# Redesigning a nanobody against a Sulfurimonas YkvA family protein

Target, a YkvA family protein from Sulfurimonas sp.: MSTNPPNVEKISELSHTYNAQQTAAAMPSYQKKSWFSDFKLLYEMISEKKFQLQSTTMLSVGGALAYVVLPTDVVPDFIPLMGWVDDALVLKIVMDSAKGEINRFRQFKVNGIL

Starting nanobody, numbered sequentially along the chain: QVQLQESGGGLVQAGGSLKLSCTASGLTSSIVAMGWFRQIARKKREFVASIIRVDDRTNYLDSVKGRFIISRDDAKNTLYLQMNSLKPEDTAVYYCAAATIVDLFSEAGQFAYWGQGTQVTVSS

A model of the two together, with the target as the first chain:
């Protein structure tokens, strides 16, 4: 019998609101944002069925993408009370936390998927 | 999985300075944010300062802004609070707190790890 760490269940609530179609539809509106390339990379990574992610990375990436896309009145209930948390910071935190898997994904893309 | 230990509290005269330290151990690479909170007697614990690991972005309680400086040393896994121009109303138990990537997106929206606290007493 396996047990889930308590914090994984809380992350999955925000990640449960992640919707790939909604995220793809919103993406053109972000093209001029300084963080757009990071957003797009995370979307590609979570959407790639041939690339295995650790579950905590999948949940945190899904949570970050949902945070950016969801209306402000939905999202604030899920973000910790650490002061300033905006779209750029959320993406930067997740990019840094998952940089090992992101580096592997960049190599996965180069090594002959397409 | 993260343990926090504060030090540096004590008695100081008004106008004086203290520097608090908080050493983190355990799964410290999972920490994305750290902060200081304080509890004045018979009041709820209040936020004092925070720092985000990835870019050292800081936030401060308005009443301490300009007097307190939060900083960290990643190599030593240590968080600091330099407290200057101390006032009697700064008297409190000061707590170190940490959040991991899991806690960042949690519904509770809170720091999950806490130290035991260190007493700071500012005499008039």
């Amino acid at each position: 019998m396996s047990t889930n760490p308590p914090n994984v269940e809380k992350i999955s609530e925000l990640s449960h609101t992640y919707n790939a179609q909604q995220t793809a539809a919103a993406m053109p509106s972000y093209q001029k944002k300084s963080w757009f390339s990071d957003f797009k990379l995370l979307y590609e990574m979570i959407s790639e069925k041939k690339f295995q992610l650790q579950s905590t990375t999948m949940l945190s990436v899904g949570g970050a993408l949902a945070y950016v896309v969801l209306p402000t009145d939905v999202v604030p209930d899920f973000i910790p009370l650490m002061g300033w948390v905006d779209d750029a910071l959320v993406l930067k935190i997740v990019m840094d936390s998952a940089k090992g898997e992101i580096n592997r994904f960049r190599q996965f893309k180069v090594n002959g998927i397409l | 999985q993260v343990q926090l230990q504060e030090s540096g509290g004590g008695l100081v005269q008004a106008g004086g300075s203290l520097k608090l330290s908080c050493t983190a151990s355990g799964l410290t690479s999972s920490i994305v944010a750290m902060g200081w909170f304080r509890q004045i007697a018979r009041k709820k614990r209040e936020f004092v300062a925070s720092i985000i690991r990835v870019d050292d972005r800081t936030n401060y309680l308005d009443s301490v802004k300009g007097r307190f400086i939060i900083s960290r040393d990643d190599a030593k896994n240590t968080l600091y609070l330099q407290m200057n121009s101390l006032k009697p109303e700064d008297t409190a138990v000061y707590y170190c707190a940490a959040a991991t990537i899991v806690d960042l997106f949690s519904e509770a929206g809170q720091f999950a790890y806490w130290g035991q606290g260190t007493q700071v007493t500012v005499s008039s």

All structures and binding effects here come from calculation, not experiment.

## Round 1: V32F+V102L+E107F

The nanobody's V32 packs against target I93, V102 touches target I11, and E107 sits near the like charge of target E13. Predicted affinity hardly moves, so the starting design remains the current lead.

F32 adds target M82, L102 keeps I11, and F107 rests against E13 with a backbone hydrogen bond. Nanobody L104 loses M82, however, which may cancel the gains.

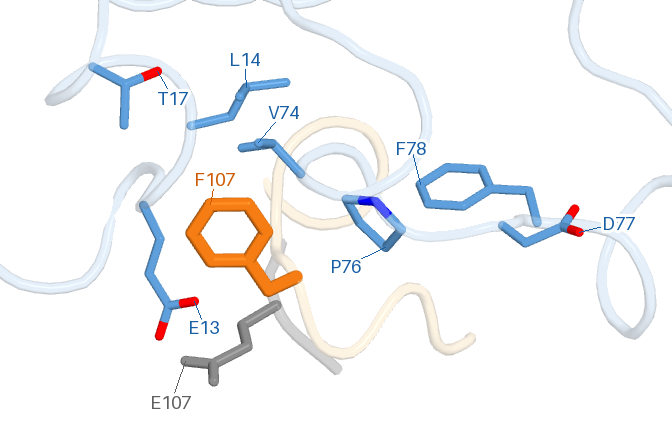
E107F near target E13, D77 and F78, with the old side chain gray, the new one orange and target residues blue. These views use one predicted model apiece and draw its polar contacts as dashes; the text follows the consensus of the predictions, so the two can differ.

## Round 2: I52A+F105Y

I52 in CDR2 meets target L89 and I93, while F105 in CDR3 nestles among target L14, S60, G63, A64, V90 and V94. Predicted affinity falls sharply, and no reliable pose emerges. Alanine probably gives up packing, and tyrosine's hydroxyl may suit that largely nonpolar pocket poorly.

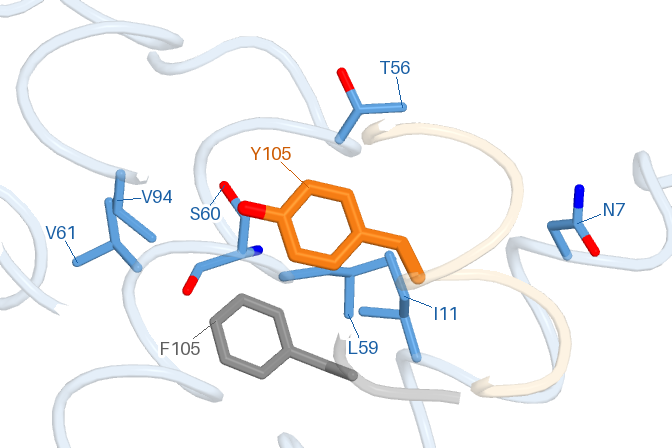
F105Y overlaid on the earlier pose, near target L59, S60 and V94.

## Round 3: I101S+S106R+E107R

In CDR3, I101 lies against target S60, V94 and S97, S106 grazes target K10 and F78, and E107 neighbors target E13. The result is a steep fall in predicted affinity, with no dependable placement. Serine may strip useful hydrophobic surface, and R106 could repel K10.

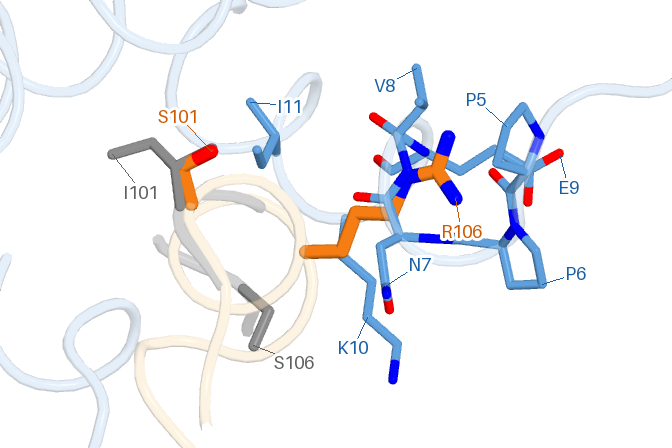
I101S+S106R overlaid on the earlier pose, with target N7, K10 and I11.

## Round 4: V54E+F105Y

V54 in CDR2 touches target K92, I93 and D96, and F105 fills its pocket. Predicted affinity drops far below the current lead's, leaving the pose uncertain. F105Y is shared with round 2, which makes it a suspect, though E54 could also repel D96.

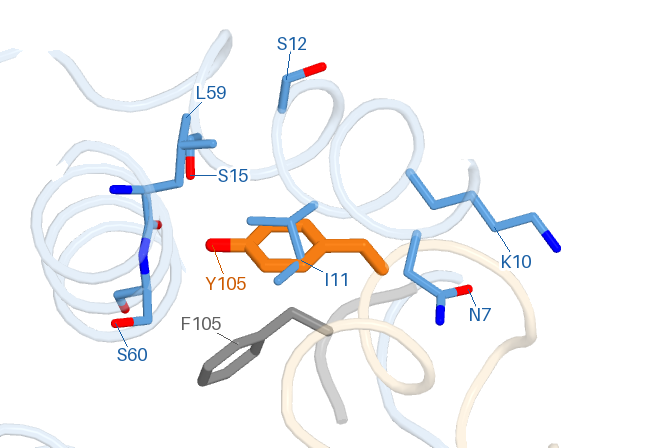
F105Y overlaid on the earlier pose, near target I11, L59 and S60.

## Round 5: N59V+V102L+L104A

N59 contacts target G83 and W84, V102 contacts target I11, and L104 spans target M82 and I93. Predicted affinity falls heavily, and the model cannot settle on a complex. V102L was tolerated in round 1, so the likelier costs are leucine's lost reach at 104 or the lost amide at 59.

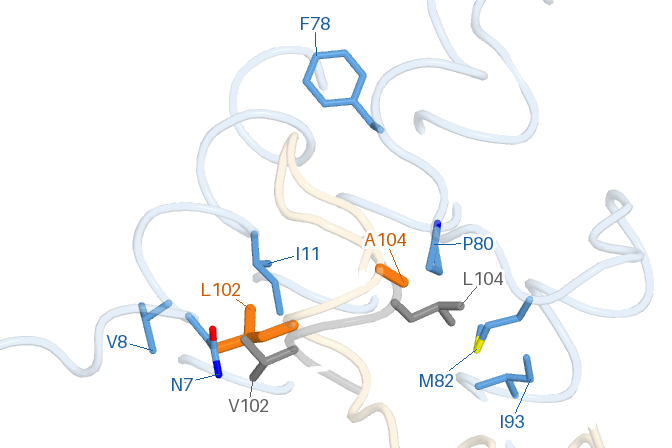
L104A+V102L overlaid on the earlier pose, near target I11, M82 and I93.

## Round 6: E107R+Y113S

E107 is the acid beside target E13, while Y113 has no lasting target contact. Predicted affinity rises, and both swaps enter the current lead.

R107 packs against target D77, and S113 makes no steady contact either. Replacing a negative charge with a positive one near two acids plausibly helps, though it is not tested alone.

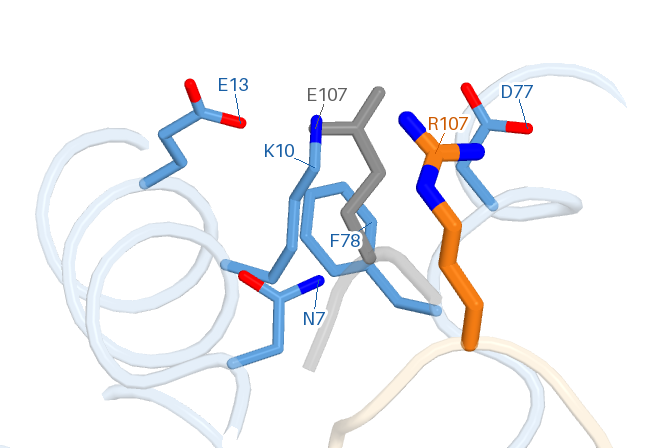
E107R near target K10, E13 and D77.

## Round 7: V54W+R57Y+N59F

Along CDR2, V54 now touches target K92 and D96, R57 touches target L89, and N59 touches target W84. A large fall in predicted affinity follows, without a trustworthy pose. Three aromatic rings may be too bulky for this partly charged surface.

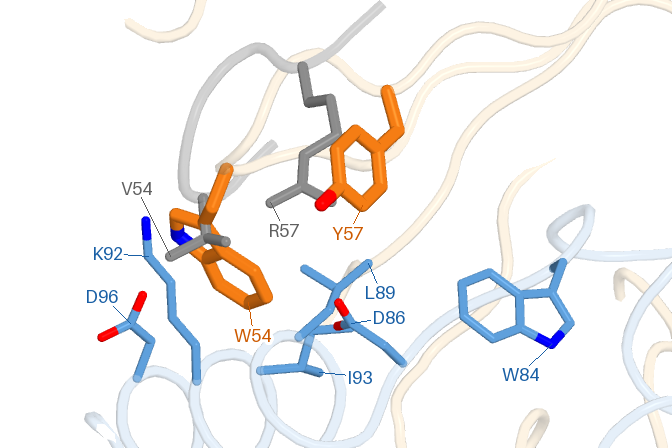
V54W+R57Y near target W84, L89, K92 and D96.

## Round 8: S50E+I52F+A99I

S50 rests on target W84, I52 rests on target L89, and A99 brushes target L81. Predicted affinity is essentially unchanged, and the swaps are left behind.

F52 spreads over target V85, L89 and I93, and nanobody V54 regains I93. But E50 only skims target L81 and M82, and I99 only skims target P80. The added packing may be offset by putting an acid beside a hydrophobic loop.

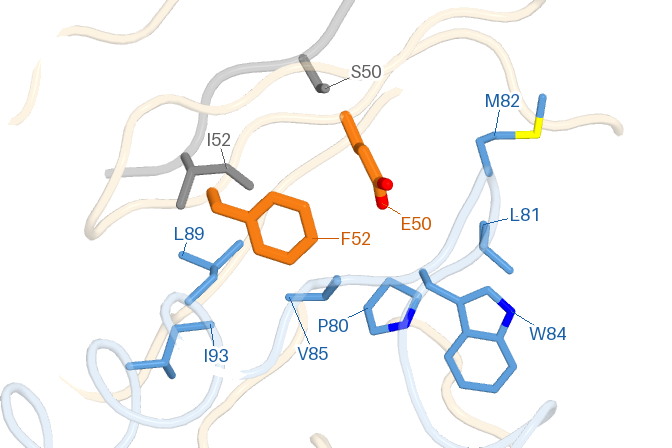
I52F+S50E near target W84, V85, L89 and I93.

## Round 9: S50G+F105A+G109Y

S50 contacts target W84, F105 occupies its pocket, and G109 lightly touches target L81. Predicted affinity plunges, and no convincing complex forms. Alanine would leave the pocket mostly empty, a likely cause, although the other swaps could alter backbone shape.

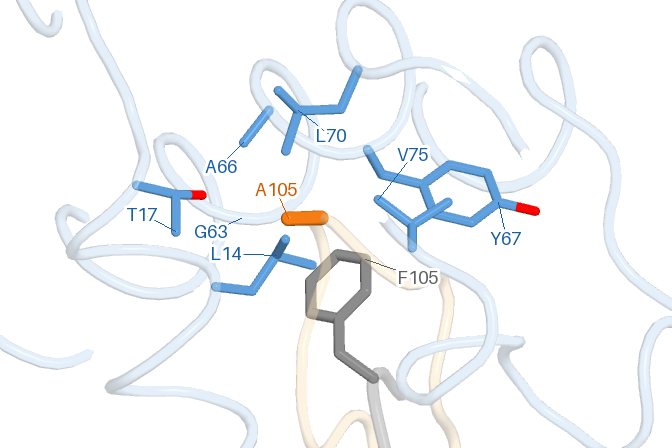
F105A overlaid on the earlier pose, near target L14, G63 and Y67.

## Round 10: F105L+S106N

F105 reaches from target L14 across to V90 and V94, whereas S106 has no steady partner in the current lead. Predicted affinity falls.

The pose shifts, and L105 keeps only target L14 and G63. N106 grazes target K10, and nanobody I101 trades target S97 for I93. Leucine is hydrophobic but apparently fills the pocket less well than the ring.

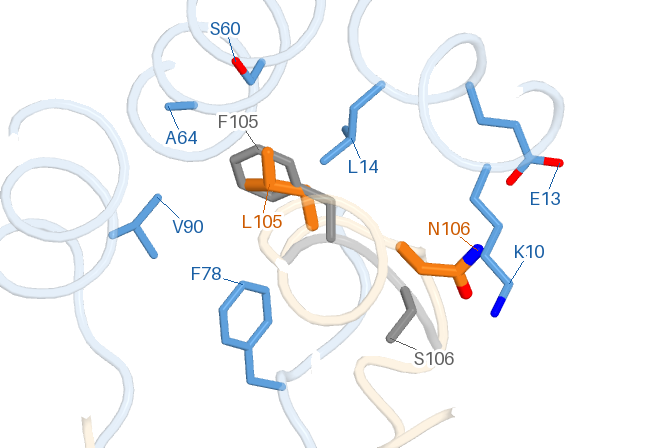
F105L+S106N near target K10, L14, A64 and V90.

## Round 11: S50R+L104V+R107H

S50 lies on target W84, L104 on target L81 and I93, and R107 on target D77. This combination sends predicted affinity far down and yields no reliable pose. Arginine may crowd the hydrophobic loop, valine shortens the reach at 104, and histidine is mostly uncharged. Any of these could contribute.

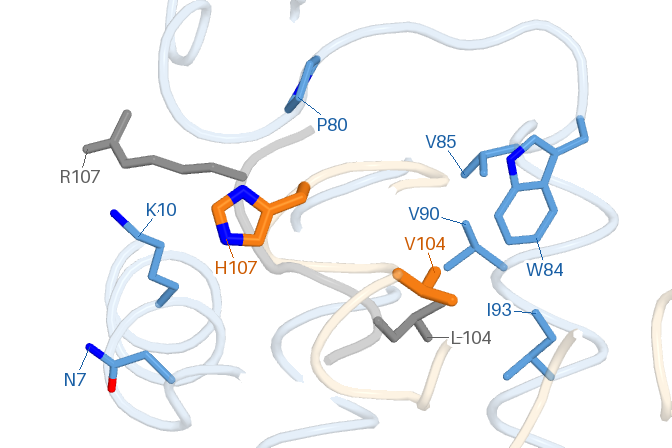
R107H+L104V near target K10, P80 and I93.

## Round 12: V54Q+R57W+G109W

V54 meets target K92 and D96, R57 meets target L89, and G109 skims target L81. Predicted affinity falls steeply, with the nanobody's position unresolved. As in round 7, an aromatic replaces R57, but tryptophan could equally be hard to accommodate at 109.

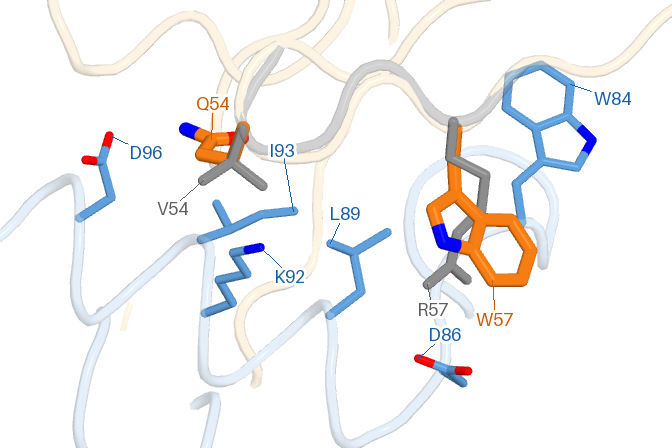
R57W+V54Q overlaid on the earlier pose, near target L89, K92 and D96.

## Round 13: R57Y+F105G+S106E

R57 leans on target L89, F105 sits in the pocket, and S106 lacks a stable contact. The loss in predicted affinity is large, and no credible pose is found. Removing the whole side chain at 105 could suffice to explain it, though R57Y also appeared in round 7.

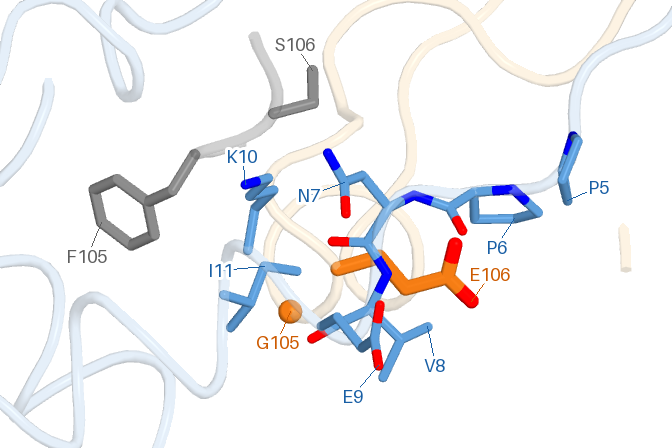
F105G+S106E overlaid on the earlier pose, with target N7, K10 and I11.

## Round 14: S50F+R107Y+A108L

S50 touches target W84, R107 touches target D77, and A108 brushes target I79. Predicted affinity falls relative to the current lead.

In a shifted pose, F50 packs against target L81 and W84, Y107 against target V8, and L108 against target I11. Nanobody D55 gains a salt bridge to target K92. These contacts do not explain the fall, though losing the positive charge at 107 may matter.

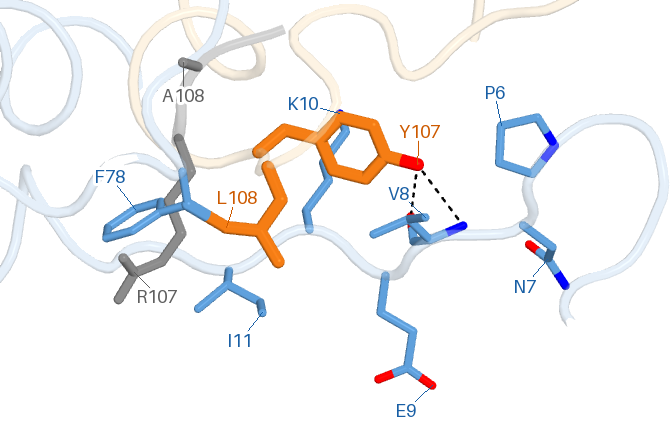
R107Y+A108L near target V8 and I11, with the old binder overlaid on the new pose.

## Round 15: A99M+V102I+S106A

A99 just reaches target L81, while V102 and S106 have no steady contacts in the current lead. Predicted affinity rises, so all three swaps are carried forward.

The pose shifts, placing M99 on target M82, I102 on target T56 and A106 on target I11. Nanobody N59 also picks up M82, and L104 picks up target F78. Modest hydrophobic additions seem to put underused CDR3 positions to work, although their separate shares are unknown.

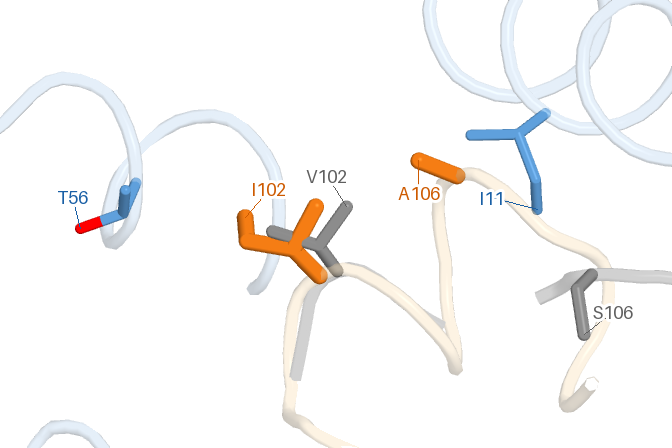
S106A+V102I near target I11 and T56, with the old binder overlaid on the new pose.

## Round 16: A106L+G109V

A106 packs against target I11, and G109 now grazes target F78. Down goes predicted affinity, by a wide margin.

L106 contacts target L59 instead, and V109 finds no steady partner. Leucine may be too large here, or the β-branched valine may strain a loop conformation that glycine permits.

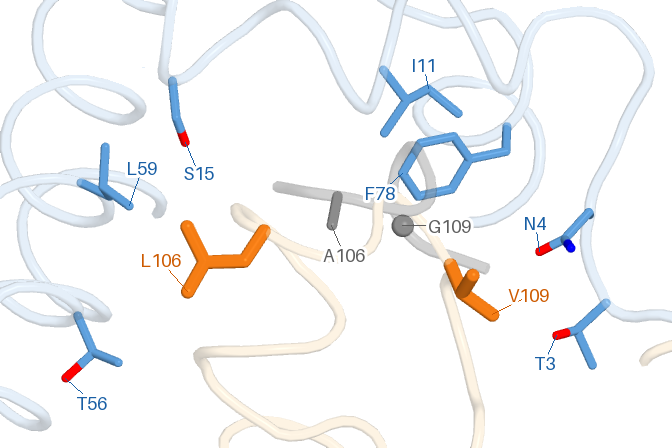
A106L+G109V near target I11, L59 and F78.

## Round 17: S50N+I52F+G109R

S50 now hydrogen-bonds to the backbone of target L81, I52 contacts target M82 and L89, and G109 grazes target F78. Predicted affinity falls sharply.

The pose moves, N50 loses the hydrogen bond, and R109 has no stable contact. F52 again covers target V85, L89 and I93, and nanobody R107 forms a salt bridge with target E13, but nanobody N59 loses M82 and I102 loses T56. Since I52F was tolerated in round 8, the swaps at 50 and 109 look more suspect.

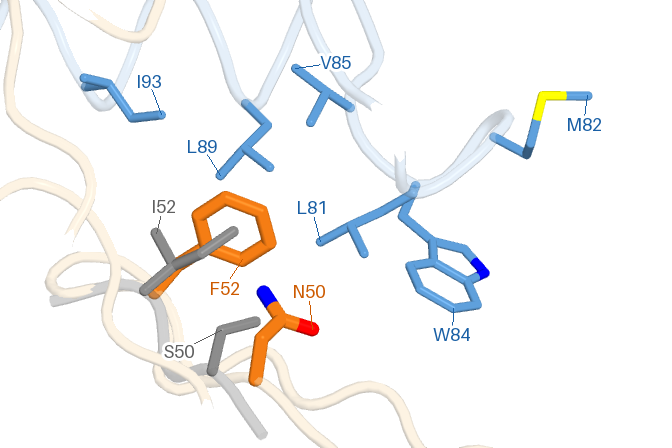
I52F+S50N near target L81, M82, V85 and L89.

## Round 18: A108G+F111V+S113Y

A108 rests on target P76, F111 rests on target L81, and S113, which returns to tyrosine, has no steady contact. Predicted affinity rises, and this variant becomes the current lead.

G108 skims target I11 and S12, V111 keeps L81, and Y113 still has no lasting partner. Nanobody A33 and S50 now pack against L81 too. Nanobody N59 exchanges packing on target M82 for a hydrogen bond to its backbone, while L104 loses F78. Smaller side chains may let the target's loop settle closer.

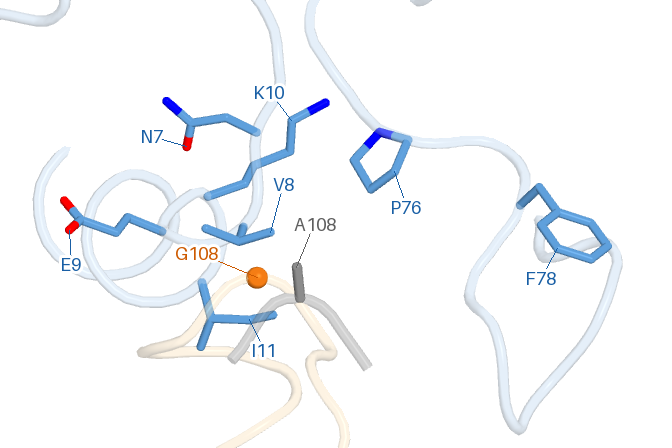
A108G near target I11, P76 and F78.

## The final design

The round 18 design is the best overall, carrying A99M+V102I+S106A+E107R+A108G+F111V. Its predicted affinity is far above the start's, with moderate confidence in the modelled interface.

Final sequence: QVQLQESGGGLVQAGGSLKLSCTASGLTSSIVAMGWFRQIARKKREFVASIIRVDDRTNYLDSVKGRFIISRDDAKNTLYLQMNSLKPEDTAVYYCAAMTIIDLFARGGQVAYWGQGTQVTVSS

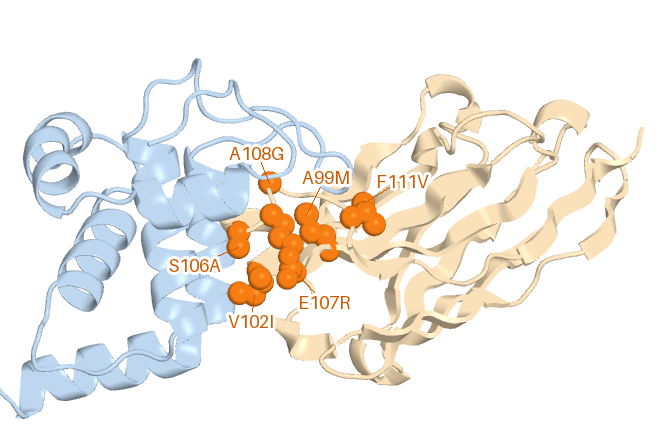
The whole final complex, with the target pale blue, the nanobody pale orange and side chains that differ from the start as orange spheres.

## What this target wants

The predictions favor hydrophobic CDR3 side chains against the target's helices. Nanobody F105 sits among target S60, G63, A64, V90 and V94, supported by I101, I102, L104 and a small A106.

They also favor a close fit around target L81 and M82. The nanobody's A33, framework F37, I52, M99 and V111 supply packing, while the small polar S50 and N59 hydrogen-bond to the loop's backbone. Further along, nanobody V54 meets target K92 and D96, D55 pairs with K92, and R57 lies on L89. Arginine appears preferable to glutamate at 107, although it has no steady contact in the final model.

The predictions argue against replacing F105 or G109, shortening I101 or L104, putting aromatics at 57, and adding much bulk at 50 or 106. Every round combines swaps, so these preferences remain inferences.